Engineer: The target is a transposase family protein from an Acholeplasmataceae bacterium, possibly just one domain of it, and the binder is a 76-residue minibinder.

Target sequence: MEELVRKLFGGTAYLAHWFEREELVLELESVQKEAECPHCKQKSSRVHSRYKRKFADLPIKGHPTRVILHCRKFFCDNPSCNHKAFTESFDFIKPMESKTERLISEVLKVSGNNSSRKAKAILEEEGIKISKATICNLKNKNC

Starting binder: AAALTPSQVKHVIAFLKRLKRHGIIKRYRYRRLRNGRVRKIIVRTRKGKRVRVYRTPNTVYFRYGKKRYQIPLRVA

The predicted pose of the binder on its target:
Amino acid sequence: MEELVRKLFGGTAYLAHWFEREELVLELESVQKEAECPHCKQKSSRVHSRYKRKFADLPIKGHPTRVILHCRKFFCDNPSCNHKAFTESFDFIKPMESKTERLISEVLKVSGNNSSRKAKAILEEEGIKISKATICNLKNKNC
Amino acid sequence: AAALTPSQVKHVIAFLKRLKRHGIIKRYRYRRLRNGRVRKIIVRTRKGKRVRVYRTPNTVYFRYGKKRYQIPLRVA
């Protein structure tokens, strides 16, 4: 589990897992020692606050997967920056998203040459439960 | 299950400290034997319940409700 988490969720560490019906729930913590302010690009290691993010990922060992990630906000200490604090970033998920980049990529890959109806059916066979509306929204947002 | 070596204890305690930092557990206790090995690790959850930490040949784990908390005994 820890090795897999390091590979799939860079900058995080495993805390716990359990199952809710057939769904794997994975609880992680950020272990990044510093974060870069998105506005001024200066790095900070001064933690402002802590919060949780919840998001979906590709199936792990055939199980639909949901992640609970313990994240932080950092102070921006650059006096030339107008922003007081910022959330840390991760390579596997964009800000404000509820799906990992690789989950979005798989949805777009399957939906690229299929109707949203057919793409939904294919994705469900892979263990990805997603609505046709969401597929359509992802296609429009990422075209 | 055999008692944990001092090296394995260090690794397990580091994990328990992380769980405490996130408020998942409140505290932990363990018994140190004369040879420095450790047995019978008990954690107290944030709700105050006591749960025993179990060992397999390759992992240390405990359960609280439906949740499984585990680490490998070997550092990869």

Where do they meet?

Analyst: Mainly along the target's strands, around Tyr14 to Trp18 and Glu29, with Glu2 on a nearby helix. The binder presents its first helix and fifth strand. Every structure here is computed, and every verdict on binding comes from a predicted interface score, not a measurement.

Engineer: Take H22R, in the binder's first helix. His22 rests against the target's Leu15, Glu29 and His70 and hydrogen-bonds to Glu29. What happens?

Analyst: Computed binding goes down, and the variant has no reliable placement. Arginine could pair with Glu29, but its long chain may fit less well than the compact ring.

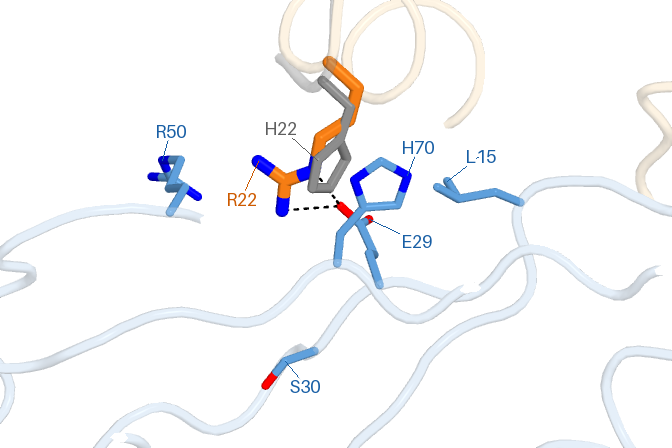
H22R near target Leu15, Glu29 and His70, with the old side chain gray, the new one orange and target residues blue. In every panel, a dashed line is a polar contact in that particular model; the discussion ignores those that don't recur across predictions.

Engineer: What about Q70E, on the fifth strand, where Gln70 lies against target Tyr14?

Analyst: It is superior by the score and becomes the reference. Glu70 makes a backbone hydrogen bond to target Tyr14 and touches His17. Binder His11 gains a hydrogen bond to target Glu2, and Phe15 meets Tyr14, though binder Arg18 and Leu19 lose some packing. The carboxylate may favor a better seating of the whole binder.

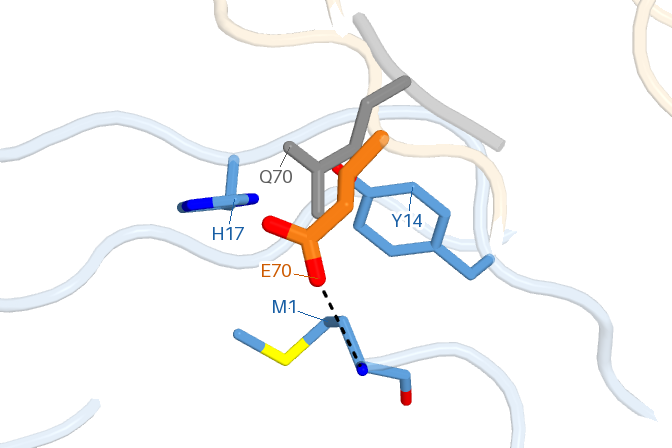
Q70E with target Met1, Tyr14 and His17.

Engineer: On that strand, Lys67 contacts the target's Ala16 and Trp18 and forms a salt bridge with Glu27. How does K67S fare?

Analyst: Predicted affinity is far lower, with no dependable pose. Serine is short and neutral, so it probably can neither cover the tryptophan nor reach the acid.

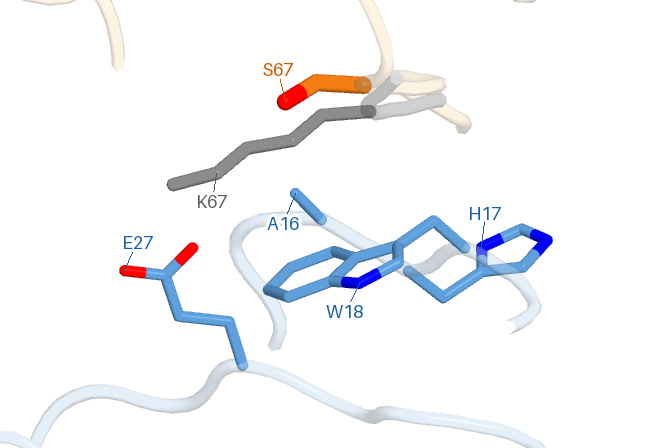
K67S laid onto the earlier design's pose, with target Ala16, Trp18 and Glu27.

Engineer: E70R reverses the charge of the binder residue that bonds to target Tyr14 and touches His17. The result?

Analyst: The predicted effect is strongly negative, and the docking is uncertain. A long cation may be unwelcome beside the target's positively charged amino terminus.

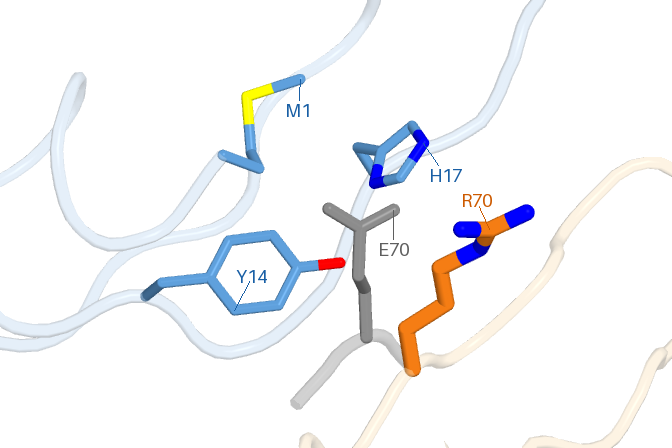
E70R with target Met1, Tyr14 and His17.

Engineer: In the binder's helix, Phe15 leans on target Tyr14. What does F15L do?

Analyst: It is inferior by the score, and no clear pose emerges. Leucine is still hydrophobic, but presumably offers the tyrosine less surface than a flat aromatic ring.

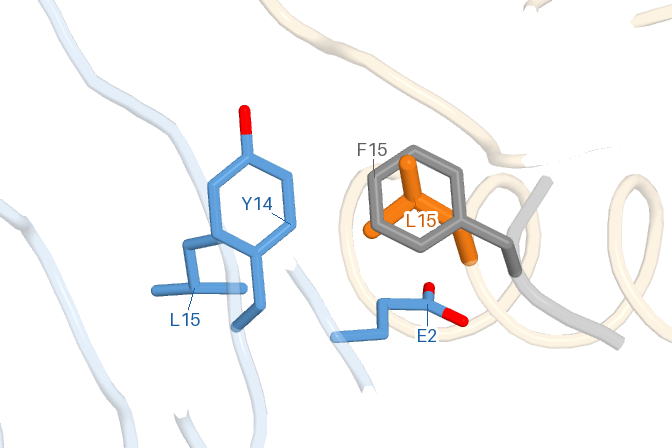
F15L with target Glu2, Tyr14 and Leu15.

Engineer: And H11I, a turn earlier, where His11 hydrogen-bonds to target Glu2?

Analyst: Computed binding goes down, leaving the placement in doubt. Isoleucine's side chain cannot donate a hydrogen bond, which likely leaves that acid without its partner.

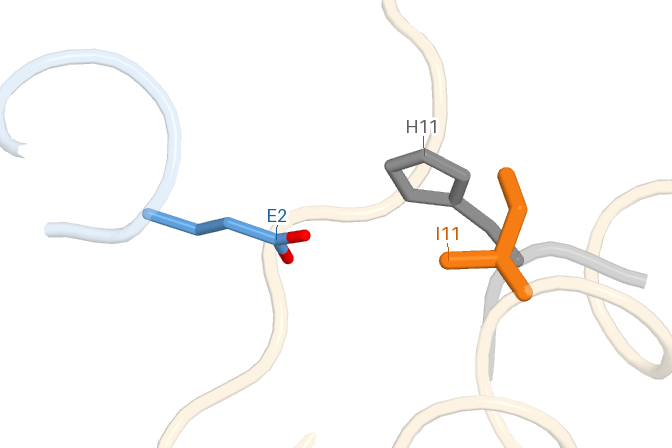
H11I with target Glu2.

Engineer: E70F puts a ring in place of the glutamate beside the target's Tyr14 and His17. How does that go?

Analyst: The variant is far inferior by the score and lacks a trustworthy pose. Aromatic neighbors apparently aren't enough to make this a good place for a bulky, nonpolar ring.

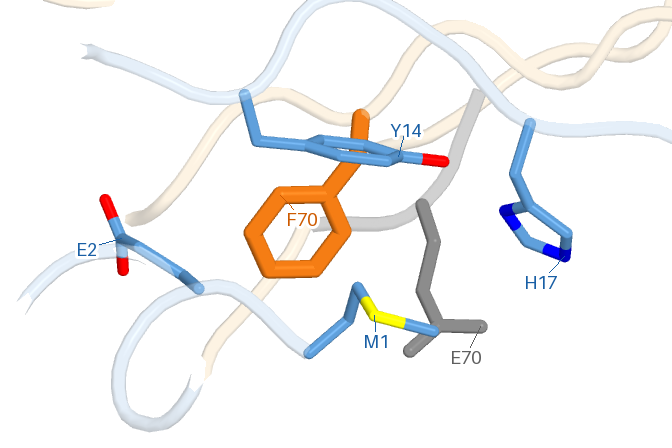
E70F with target Met1, Glu2, Tyr14 and His17.

Engineer: Consider K67H with R68K. Lys67 spans the target's Ala16, Trp18 and Glu27. Arg68 makes backbone hydrogen bonds with target Tyr14 and His17 and rests on the latter.

Analyst: Predicted affinity is much lower, and the pose is unresolved. Histidine lacks lysine's reach and steady charge, which would fit the serine result, but either substitution could contribute.

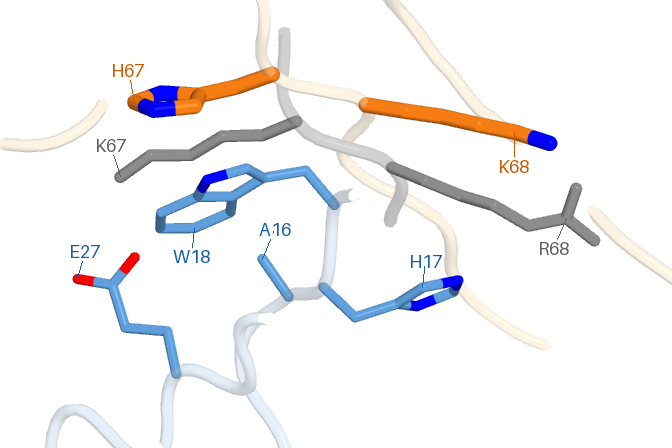
K67H and R68K with target His17, Trp18 and Glu27.

Engineer: Y69F removes a hydroxyl from the binder ring that sits on target Ala16. What follows?

Analyst: Computed binding is about level, so the reference stays. The pose shifts, bringing Phe69 against target Trp18. Binder Arg68 gains a backbone bond with target Phe19, while His11 loses its bond to Glu2, among other exchanges. The hydroxyl seems dispensable for the score, though it may influence the seating.

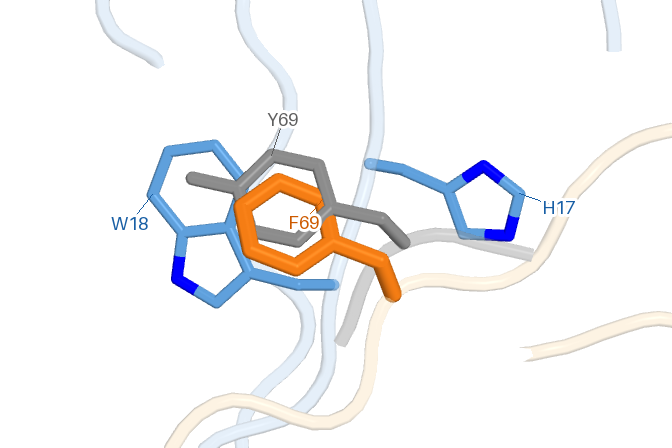
Y69F with target His17 and Trp18, the old binder laid onto the new pose.

Engineer: K67R keeps the charge that pairs with target Glu27, alongside Ala16 and Trp18. What is predicted?

Analyst: A strongly negative effect, with no settled pose. Charge alone appears insufficient; lysine's slim chain and small tip may fit where a broad guanidinium does not.

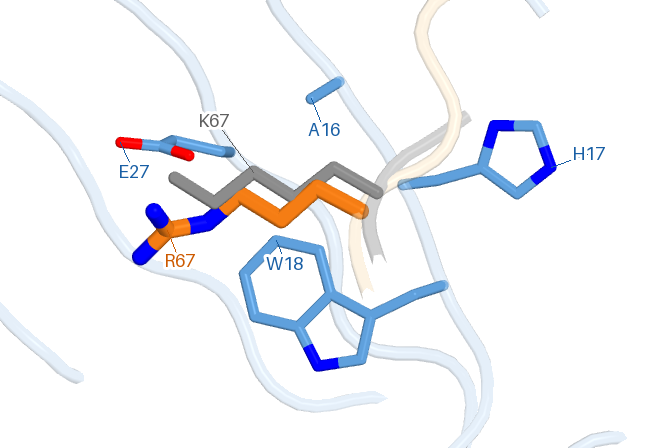
K67R with target Ala16, Trp18 and Glu27.

Engineer: How about Y64I with K66N? Tyr64, on the binder's fourth strand, has no lasting target contact. Lys66, in a loop, lies on target Trp18 and pairs with Glu20.

Analyst: The pair is inferior by the score, and its placement is unreliable. Asparagine cannot form that salt bridge, a plausible cost, although the two substitutions aren't separated.

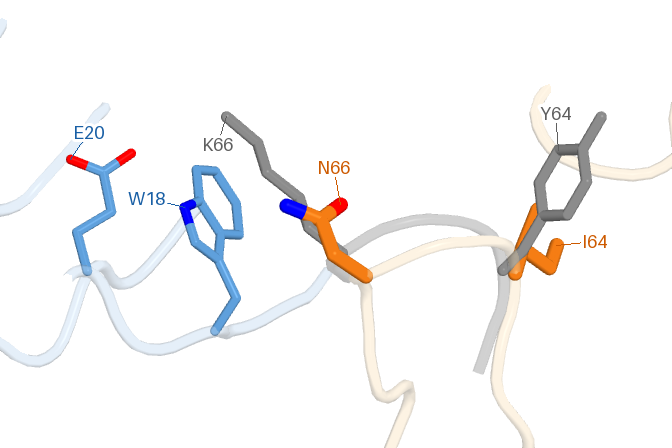
K66N and Y64I laid onto the earlier design's pose, with target Trp18 and Glu20.

Engineer: K66S with E70K changes both ends of the binder's strand: one meets the target's Trp18 and Glu20, the other Tyr14 and His17.

Analyst: Computed binding goes down sharply, and no pose is convincing. Serine gives up a salt bridge, and lysine reverses the charge at 70 as arginine does. Either could be responsible.

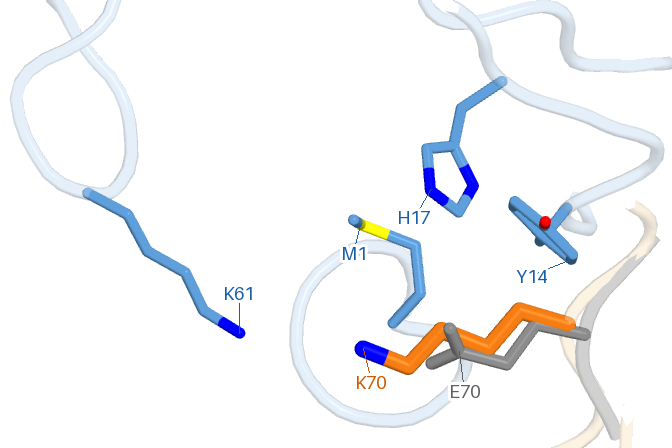
E70K laid onto the earlier design's pose, with target Met1, Tyr14 and His17.

Engineer: R74L sits in a loop near the binder's end, where Arg74 makes no consistent target contact. Any effect?

Analyst: Predicted affinity is higher, and this variant becomes the reference. Leu74 makes no consistent contact either, though binder His22 now touches target His70. The contacts don't really explain the gain.

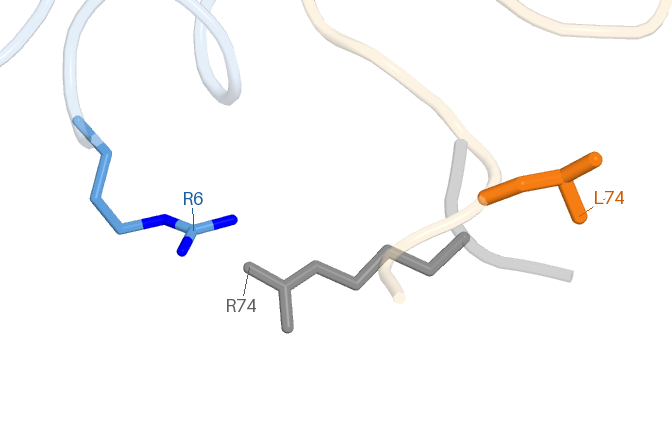
R74L with target Arg6.

Engineer: What of E70A? Glu70 now lies against the target's Tyr14 and His17, keeping its backbone bond to Tyr14.

Analyst: It is far inferior by the score, without a credible pose. Alanine adds neither bulk nor positive charge, which suggests that the glutamate side chain itself contributes.

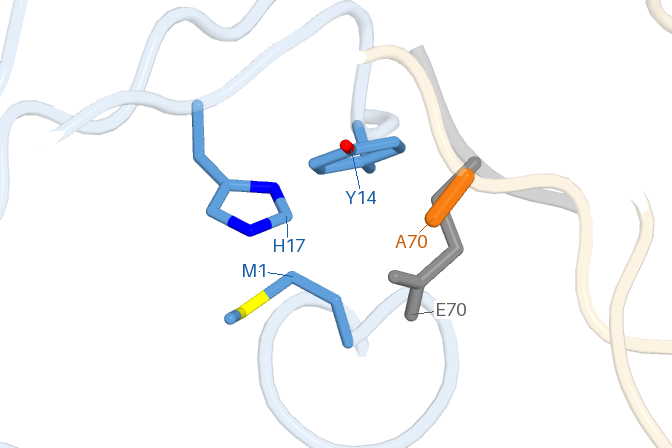
E70A laid onto the earlier design's pose, with target Met1, Tyr14 and His17.

Engineer: Now Y64I with R68I. Tyr64 still has no stable target contact, while Arg68 makes backbone bonds with the target's Tyr14 and His17 and rests on His17.

Analyst: The predicted effect is strongly positive, giving a new reference. Ile68 keeps those contacts, Ile64 makes no steady ones, and binder His22 leaves target His70. Beta-branched isoleucine favors strands, so it may steady the segment that pairs with the target. Neither substitution is tested alone, so neither gets sole credit.

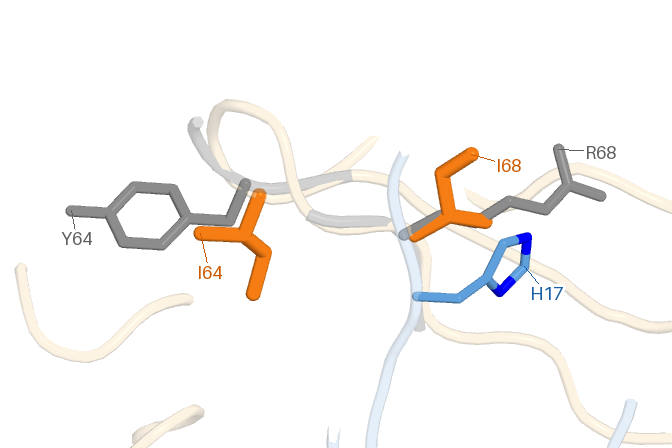
R68I and Y64I with target His17.

Engineer: In the binder's helix, Arg18 hydrogen-bonds to the backbone of target Tyr14 and forms a salt bridge with Glu29. What does R18A give?

Analyst: Lower predicted affinity. Ala18 only grazes Glu29, and losing a side chain that ties two target strands together is the likely cost.

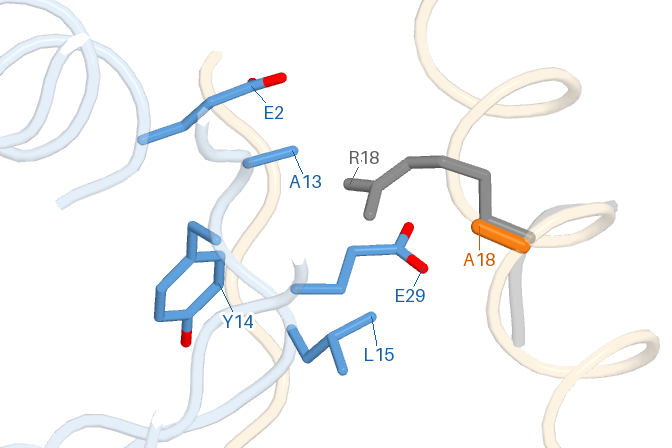
R18A with target Tyr14, Leu15 and Glu29.

Engineer: And Y69P, where the binder's tyrosine now covers the target's Leu15 and Ala16?

Analyst: Computed binding goes down a long way. Pro69 keeps only Ala16, and binder Lys67 loses its contact there, despite some new helix contacts. Proline lacks both an aromatic face and a backbone NH, so it probably weakens the packing and distorts the strand.

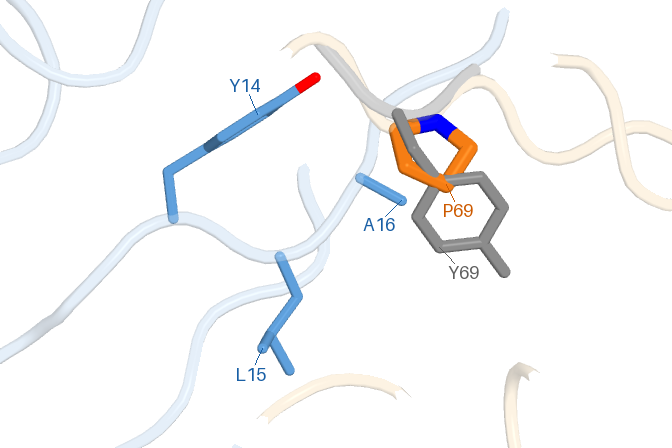
Y69P with target Tyr14, Leu15 and Ala16.

Engineer: Take K66L with E70D. Lys66 meets the target's Trp18 and Glu20. Glu70 bonds to and rests on target Tyr14, and now also hydrogen-bonds to the backbone of Met1.

Analyst: The variant is far inferior by the score. Leu66 merely brushes target His17 and Trp18, with no salt bridge. Asp70 retains Tyr14 but loses Met1, perhaps because it is one carbon shorter. The two losses can't be weighed separately.

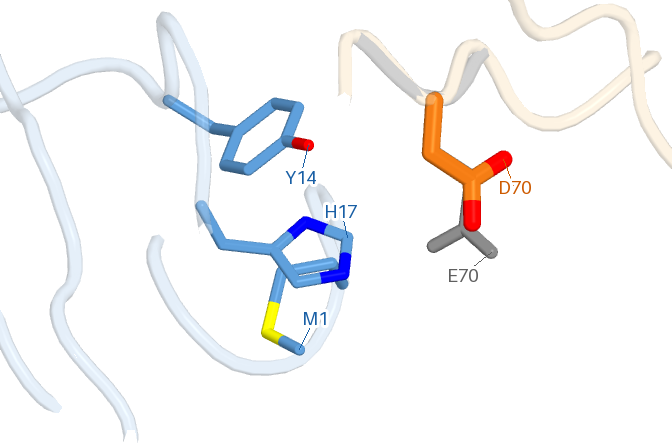
E70D with target Met1, Tyr14 and His17.

Engineer: What about H22Y? Binder His22 sits against the target's Leu15 and Glu29, hydrogen-bonding to the acid.

Analyst: The predicted effect is negative. Tyr22 makes the same contacts, so they don't account for it. As with arginine, a larger side chain may simply fit less comfortably.

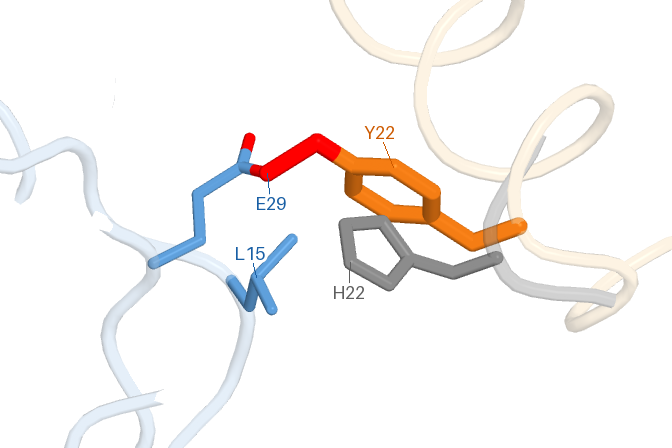
H22Y with target Leu15 and Glu29.

Engineer: Which design comes out best overall?

Analyst: The one carrying Y64I, R68I, Q70E and R74L. Its predicted affinity is far higher than the starting binder's, and its modelled interface is confident.

Final binder: AAALTPSQVKHVIAFLKRLKRHGIIKRYRYRRLRNGRVRKIIVRTRKGKRVRVYRTPNTVYFRIGKKIYEIPLLVA

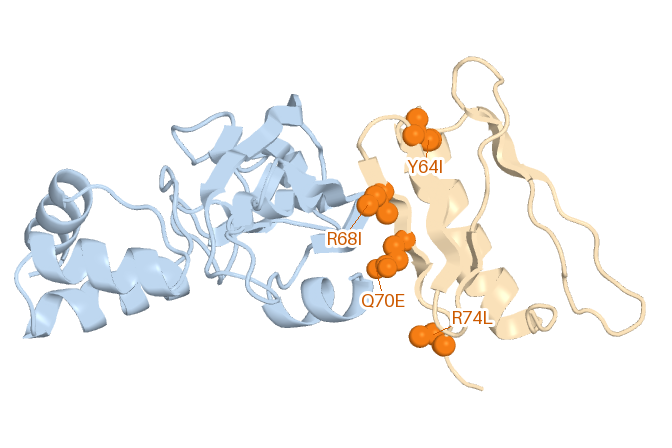
The final complex, with the target pale blue, the binder pale orange and side chains that differ from the start as orange spheres.

Engineer: So what does this target want from a binder?

Analyst: The predictions favor a strand that pairs with the backbone of target His17, with lysines at binder positions 66 and 67 lying on Trp18 and reaching Glu20 and Glu27. Position 69 suits an aromatic ring, and 70 a glutamate that reaches the target's Met1 and Tyr14. Isoleucines at 64 and 68 are favored as a pair, and leucine at 74 for unclear reasons.

On the binder's helix, they favor histidine at 11 for target Glu2, phenylalanine at 15 for Tyr14 and Leu15, and arginine at 18 with a compact histidine at 22 around Glu29. Binder Arg21 also pairs with Glu29, and Pro72 touches Glu2, though neither is varied.

The predictions argue against proline at 69, a basic, aromatic or tiny side chain at 70, and larger residues at 22. Even conservative swaps deserve caution, since arginine at 67 keeps the charge yet sharply lowers computed binding.